Binding the SCP2 domain-containing protein of a Gammaproteobacteria bacterium poses a problem of mixed chemistry. The site combines greasy helical surface with acidic and basic side chains, so a binder has to cover hydrocarbon without stranding charges away from water.

The target sequence: MDELIAAINDDPELQRRGRYYTCQLKLVVGDRNVMFSVENGQLARIDTDVTIDPDGITLAADADAWRRHRESLPAPGFHDIAAMQDQGHLSISGDVVRWLSNMGYVRGLVKHWSRSDVCSP

The starting design, a 77-residue minibinder: LSGLLDFVKEAFKGESGAQLRKLENDFEKFEKKVAKAKTAKQKAMKIYDFYKFVLRNFKTPEPVSQKFSDVIEGILQ

Predicted complex (target, then binder):
Amino acid sequence: MDELIAAINDDPELQRRGRYYTCQLKLVVGDRNVMFSVENGQLARIDTDVTIDPDGITLAADADAWRRHRESLPAPGFHDIAAMQDQGHLSISGDVVRWLSNMGYVRGLVKHWSRSDVCSP
Amino acid sequence: LSGLLDFVKEAFKGESGAQLRKLENDFEKFEKKVAKAKTAKQKAMKIYDFYKFVLRNFKTPEPVSQKFSDVIEGILQ
């Protein structure tokens, strides 16, 4: 996880996209989760016992849905977070304006995760 | 908004003519819905609906997804 966070924080494109993103991000993989704070494009892991802020973003799917998304050639409906949400494979909750304002950053974070050895929190 | 359609059409120029006409026709419908929306939030949500439509109907290369992200973010700034 720490190596993944470092890779995300070292990506200049993500730093540019996330420079105004200040909120919490939660990734749910089945019954496991990881929480992050994002401040000015800097991602940090935070304690999962903390209640996510009401305007934070949660991306939630089961482990199989995330596995299908992380494949090298994902099938239609699993090839993008928005496609997964559209077809009911993934839920996006929290403040919709924060999600849409920072969609590029969050998409980039998930792409780093998909290329990593980290399968689940 | 018209710049978004031109970019998407260029990215999918190798597709069949029928699929490109479908894209253009459905974009006009989404563009009208965006024009009727009263708030920046509503406009961004309609453009996000169009992004989902593109994802359903086309193998969407990353530059197209990034363009949608840029347009939505620009509406909400």
């Amino acid at each position: 996880m720490d190596e993944l966070i470092a890779a995300i924080n070292d990506d200049p494109e993500l730093q540019r996209r996330g420079r105004y993103y200040t909120c919490q991000l939660k990734l749910v993989v089945g019954d496991r989760n990881v929480m992050f704070s994002v401040e000015n494009g800097q991602l940090a892991r935070i304690d999962t016992d903390v209640t996510i802020d009401p305007d934070g973003i949660t991306l939630a799917a089961d482990a199989d849905a995330w596995r299908r998304h992380r494949e090298s050639l994902p099938a239609p409906g699993f090839h993008d977070i928005a496609a997964m949400q559209d077809q009911g494979h993934l839920s996006i909750s929290g403040d919709v304006v924060r999600w849409l304002s920072n969609m590029g950053y969050v998409r980039g974070l998930v792409k780093h995760w998909s290329r990593s050895d980290v399968c689940s929190p | 908004l018209s710049g978004l359609l031109d970019f998407v059409k260029e990215a999918f120029k190798g597709e069949s003519g029928a699929q490109l006409r479908k894209l253009e026709n459905d974009f006009e419908k989404f563009e009208k819905k965006v024009a009727k929306a009263k708030t920046a939030k509503q406009k961004a949500m309609k453009i996000y609906d169009f992004y989902k439509f593109v994802l359903r109907n086309f193998k969407t290369p990353e530059p197209v997804s990034q363009k949608f992200s840029d347009v939505i973010e620009g509406i909400l700034q």

All structures and binding effects here are computed estimates that await experimental confirmation.

The binder docks through its third and fourth helices. Its Tyr48, Tyr51, Ile72 and Leu76 cover a patch formed by the target's Ala82, Val97, Trp99, Leu100 and Met103. Around that patch, binder Arg56 pairs with target Asp86, Glu62 with target Arg107 and Lys111, and Asp70 and Glu73 with target Arg17. Each variant modifies the best binder so far, the incumbent.

In terms of predicted binding, Glu73→Lys with Leu76→Asn is a step backward from the starting design. Reversing the charge removes the salt bridge to target Arg17, and binder Asp70 loses its own. Asn76 hydrogen-bonds to target Ser101 but gives up the leucine's contact with Leu100. Either replacement could be responsible.

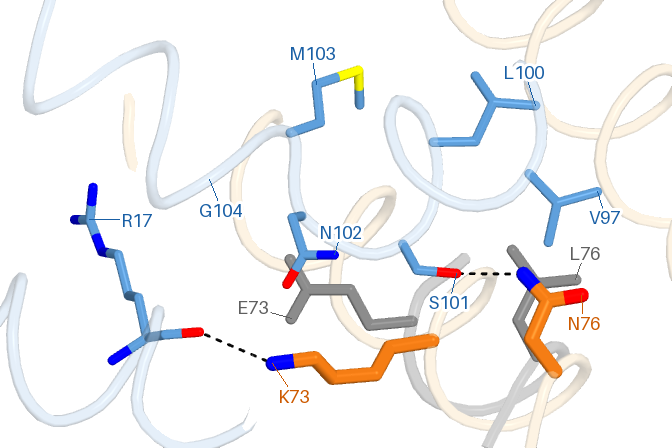
Glu73→Lys and Leu76→Asn appear near target Arg17 and Ser101, with old side chains gray, new ones orange and target residues blue. Dashes in these pictures mark polar contacts in a single prediction; the discussion ignores those that don't recur across predictions.

With Ala11→Ser, Asp26→Glu and Lys52→Gln, the binder is predicted to engage the target more readily. Positions 11 and 26 make no lasting contact. Gln52 keeps the lysine's contacts with target Gln85 and Asp86, and adds a hydrogen bond to the Ala82 backbone. That is a plausible source of the gain, though it is not tested alone. All three replacements pass into the new incumbent.

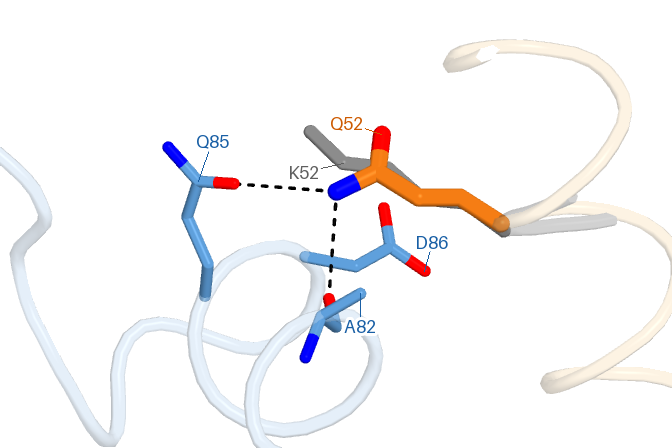
Lys52→Gln is shown with target Ala82, Gln85 and Asp86.

Met45→Glu and Leu55→Phe, placed in the incumbent, seem strongly unfavorable to modelled binding. Glu45 brings a charge near the target's nonpolar Val96 and Leu100. The bulkier Phe55 keeps the leucine's neighbors but loses a backbone hydrogen bond to target His79, while binder Leu76 slips off Val97. Both charge and bulk may disturb the fit.

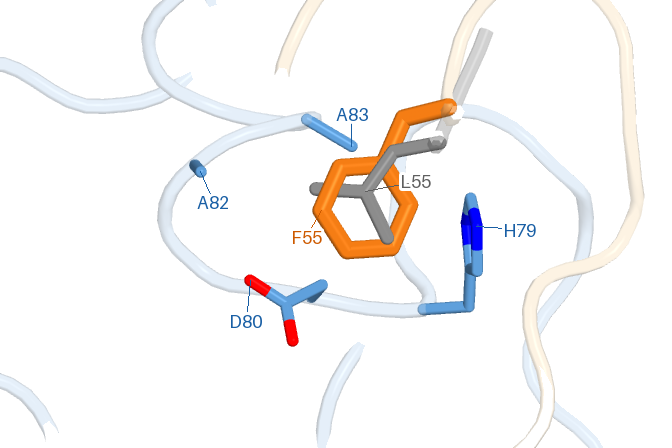
Leu55→Phe sits beside target His79, Asp80, Ala82 and Ala83.

Should Ser65→Lys and Ile72→Leu be made, recognition is expected to improve. Where serine only grazes the target, Lys65 reaches the His79 backbone and lies against Asp80 and the like-charged Arg107. Leu72 retains target Leu100 and adds Met103, suggesting that its differently branched chain fills the patch better. Both replacements are carried forward.

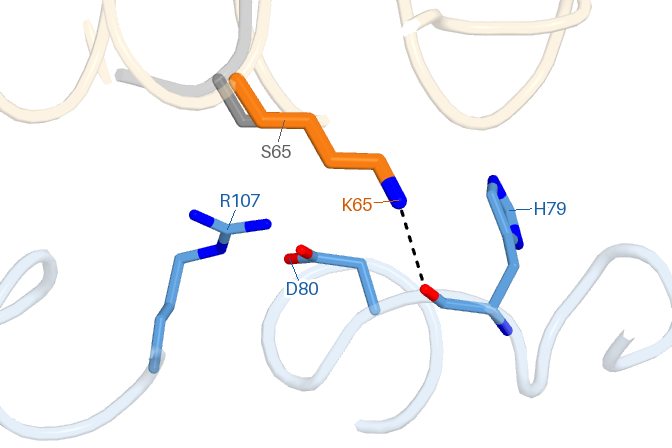
Ser65→Lys is drawn with target His79, Asp80 and Arg107.

For computed binding, Val8→Leu with Gln66→Asp is a setback. Position 8 stays clear of the target. Position 66 trades a hydrogen bond to target Arg17 for a salt bridge to Arg107, and binder Lys65 gains one with target Asp80. New ion pairs may not repay the cost of shedding water, or Leu8 may upset the binder's fold.

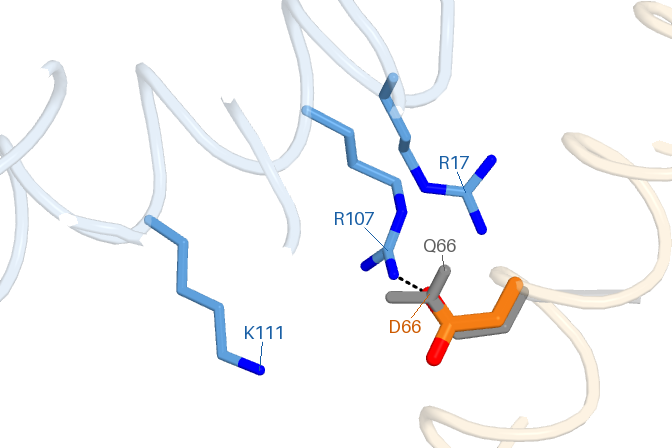
Gln66→Asp appears among target Arg17, Arg107 and Lys111.

Given Ala44→Gly and Gln66→Pro, the design is predicted to bind far less readily, and no reliable docking emerges. In the incumbent, Ala44 brushes target Leu100 and Gln66 bonds to target Arg17. Glycine and proline both tend to destabilize helices, so the damage may be structural.

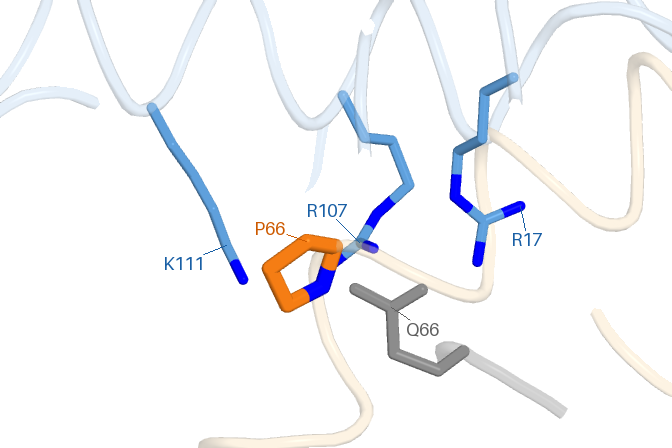
Gln66→Pro is overlaid on the incumbent's pose near target Arg17, Arg107 and Lys111.

The combination of Gln52→Gly, Phe68→Ala and Leu72→Lys looks highly unfavorable to predicted binding. The binder docks differently, with none of these positions steadily touching the target. Glycine cannot reproduce the glutamine's side-chain bonding, and lysine puts a charge where leucine met target Leu100 and Met103. Phe68 only skims the target, but might support the binder's core.

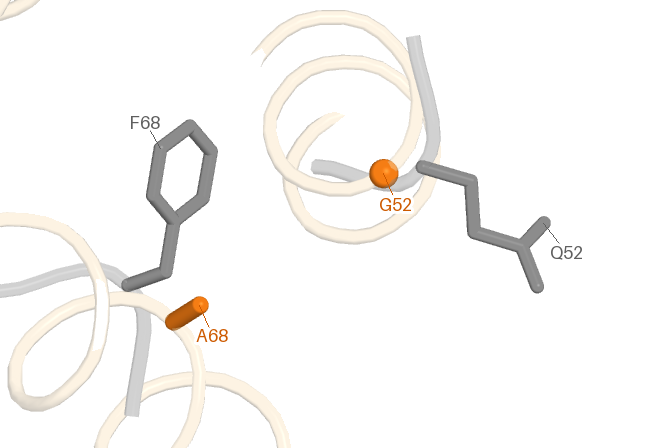
Gln52→Gly and Phe68→Ala are shown with the old binder laid onto the new pose, with no target residue close enough to draw.

If Ile47→Val and Lys65→Ser are made, modelled recognition continues essentially unaltered, and the incumbent stays. Position 47 has no stable target contact, while Ser65 surrenders the bond to target His79 and most contact with Asp80 and Arg107. Lysine therefore looks dispensable, hinting that Leu72 supplied the earlier gain, although Val47 clouds the comparison.

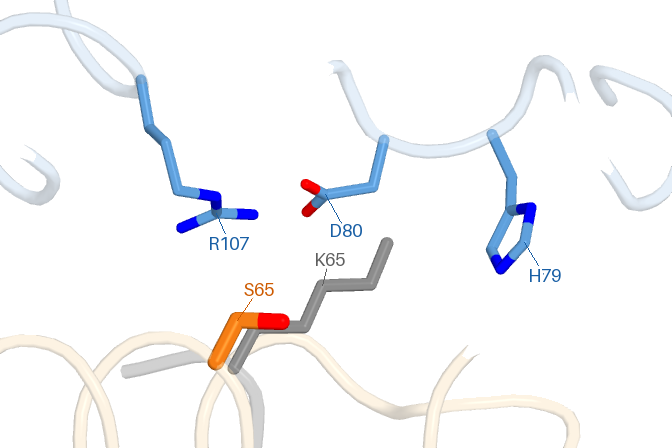
Lys65→Ser lies near target His79, Asp80 and Arg107.

In predicted binding, Ser69→Asp with Leu76→Tyr falls behind the incumbent. Asp69 turns a glancing contact with target Arg107 into a salt bridge, but the large Tyr76 loses target Leu100. Polar links to the target's His79, Gln85 and Lys111 also disappear, as though the interface shifts to accommodate the newcomers.

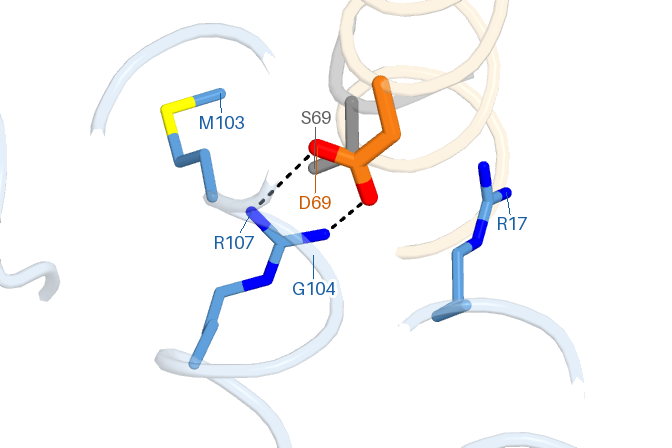
Ser69→Asp is shown with target Arg17, Met103, Gly104 and Arg107.

Carrying Gln66→Tyr and Leu76→Ile, the binder is expected to attach much less readily. No trustworthy complex is available to explain why. The original residues meet target Arg17 and the Val97 region respectively, and a broad ring or a branch near the backbone may fit those places poorly.

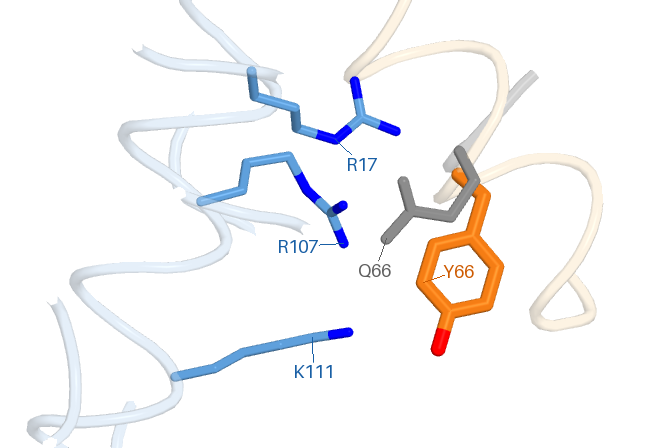
Gln66→Tyr is superimposed on the incumbent's pose beside target Arg17, Arg107 and Lys111.

It seems that Lys65→Arg, Phe68→Gly and Leu76→His are very damaging to computed binding. The binder adopts another pose, in which position 65 leaves the target's His79 loop and position 76 leaves Val97 and Leu100. A glycine within the fourth helix and a polar ring facing a greasy surface are both plausible causes.

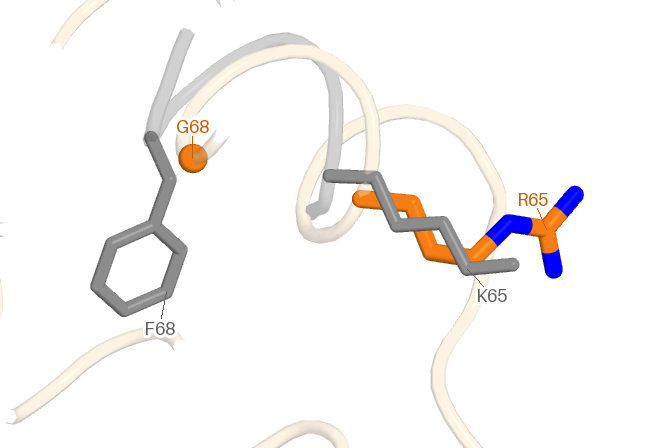
Lys65→Arg and Phe68→Gly appear with the old binder placed on the new pose, too far from target residues for any to be drawn.

Should Asp70→Ser and Glu73→Leu be introduced, predicted recognition deteriorates sharply, leaving the binder's placement uncertain. Both acids pair with target Arg17 in the incumbent. Neither neutral replacement can balance that arginine's charge, which suggests that the acidic pair helps anchor the fourth helix.

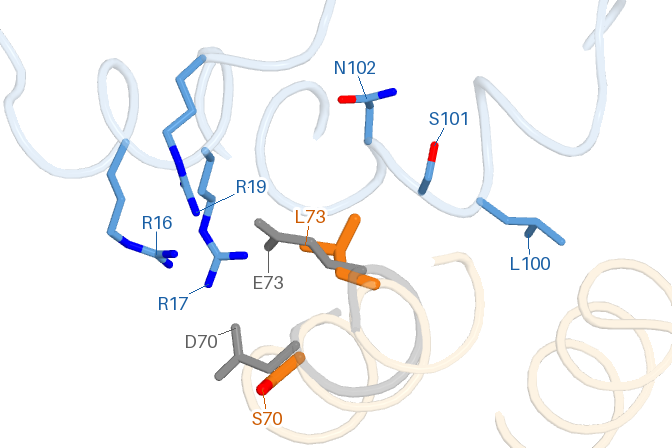
Asp70→Ser and Glu73→Leu are mapped onto the incumbent's pose near target Arg16, Arg17 and Ser101.

As far as modelled binding goes, Tyr51→Gly with Lys65→Tyr is a long step backward, with no dependable pose. Tyr51 normally hydrogen-bonds to target Asp80 and covers Ala82 and Met103. Glycine probably leaves a hollow there, while Tyr65 may crowd the loop that the flexible lysine reaches.

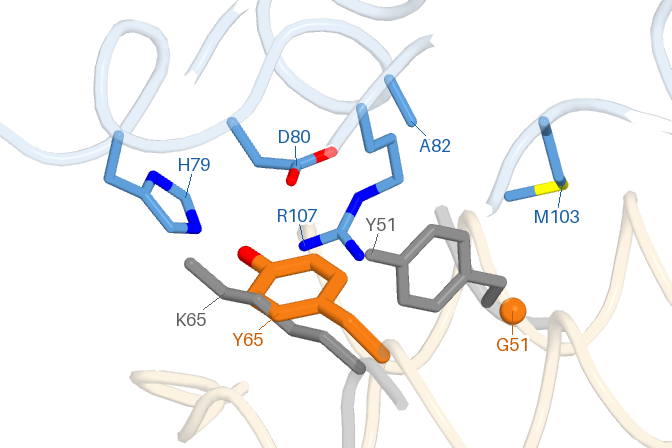
Tyr51→Gly and Lys65→Tyr are drawn with target His79, Asp80, Ala82 and Met103.

With Leu55→Phe and Glu73→Ile, the design binds far less readily in the prediction, and its docking is unresolved. Isoleucine cannot form the glutamate's salt bridge to target Arg17. Phenylalanine again features in a poor result, perhaps being too large beside target His79, though it is never tested alone.

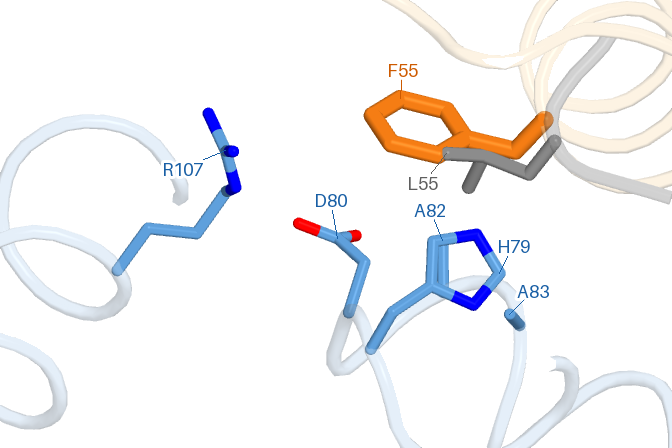
Leu55→Phe appears with target His79, Asp80, Ala82 and Ala83.

Placed in the incumbent, Leu72→Gln and Glu73→Val appear deeply unfavorable to predicted binding. No convincing complex forms, but the chemistry looks inverted: a polar amide replaces the leucine against target Leu100 and Met103, and a hydrocarbon replaces the acid beside target Arg17.

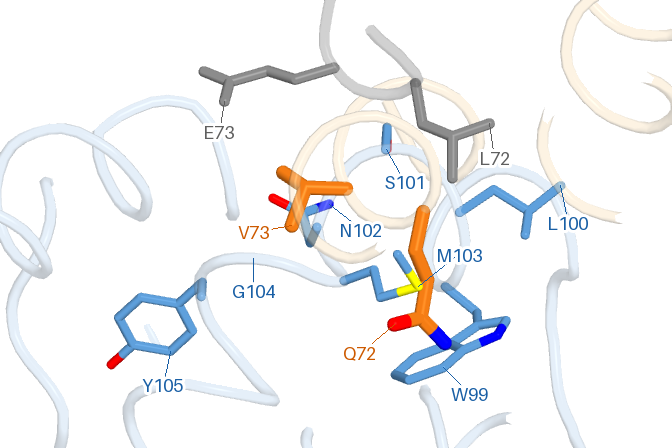
Leu72→Gln and Glu73→Val are laid onto the incumbent's pose near target Leu100, Ser101 and Met103.

If Tyr48→Phe and Lys65→Glu are made, recognition is expected to decline steeply. Phe48 preserves the ring's packing but, lacking the hydroxyl, loses the hydrogen bonds to target Gln85 and Trp99. Glu65 pairs with target Arg107 and Lys111, yet sits near the negative Asp80. The missing bonds, the repulsion or both may outweigh the new salt bridges.

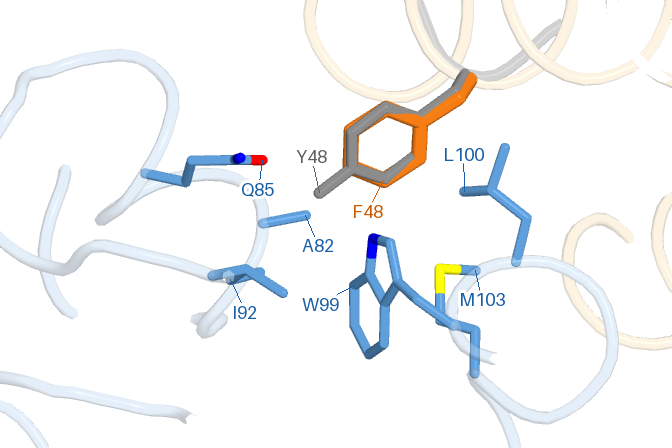
Tyr48→Phe is shown among target Gln85, Trp99, Leu100 and Met103.

In terms of computed binding, Met45→Phe with Lys65→Ile is a large loss. Phe45 rests on target Val96 and Leu100, where methionine makes little contact. Ile65 keeps only target Arg107, and binder Leu55 loses its backbone bond to His79. Since serine is tolerated at 65, losing lysine seems an insufficient explanation; either new side chain may nudge the binder off that loop.

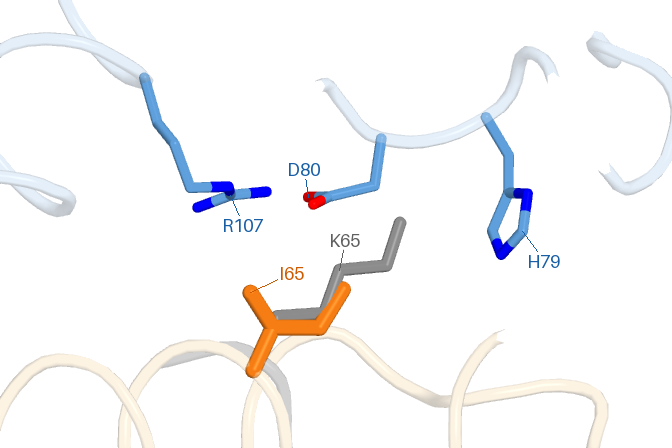
Lys65→Ile sits near target His79, Asp80 and Arg107.

The best design overall carries Ala11→Ser, Asp26→Glu, Lys52→Gln, Ser65→Lys and Ile72→Leu, and is predicted to bind far better than the start.

Its sequence: LSGLLDFVKESFKGESGAQLRKLENEFEKFEKKVAKAKTAKQKAMKIYDFYQFVLRNFKTPEPVKQKFSDVLEGILQ

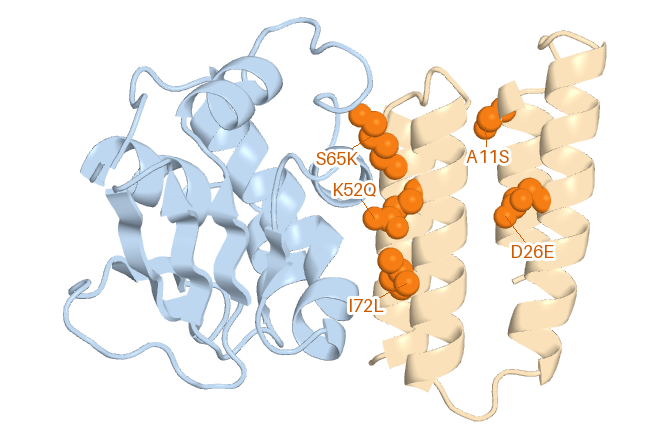
The final complex shows the target in pale blue and the binder in pale orange, with side chains changed from the start as orange spheres.

The predictions favor a closely fitted nonpolar center with specific polar partners around it, although grouped replacements leave individual contributions uncertain. On the binder's third helix, that means tyrosines at 48 and 51 for both packing and hydrogen bonding, glutamine at 52 beside target Ala82 and Gln85, and leucine at 55. On the fourth, it means leucines at 72 and 76 over target Leu100, with Gln66 and acids at 70 and 73 facing target Arg17. Position 65 accepts lysine or serine, while the salt bridges of binder Arg56 and Glu62 are retained but untested by replacement. The predictions argue against polar residues in place of the central leucines, extra bulk at 55 or 76, glycine or proline in the contact helices, and new salt bridges bought at the expense of existing hydrogen bonds.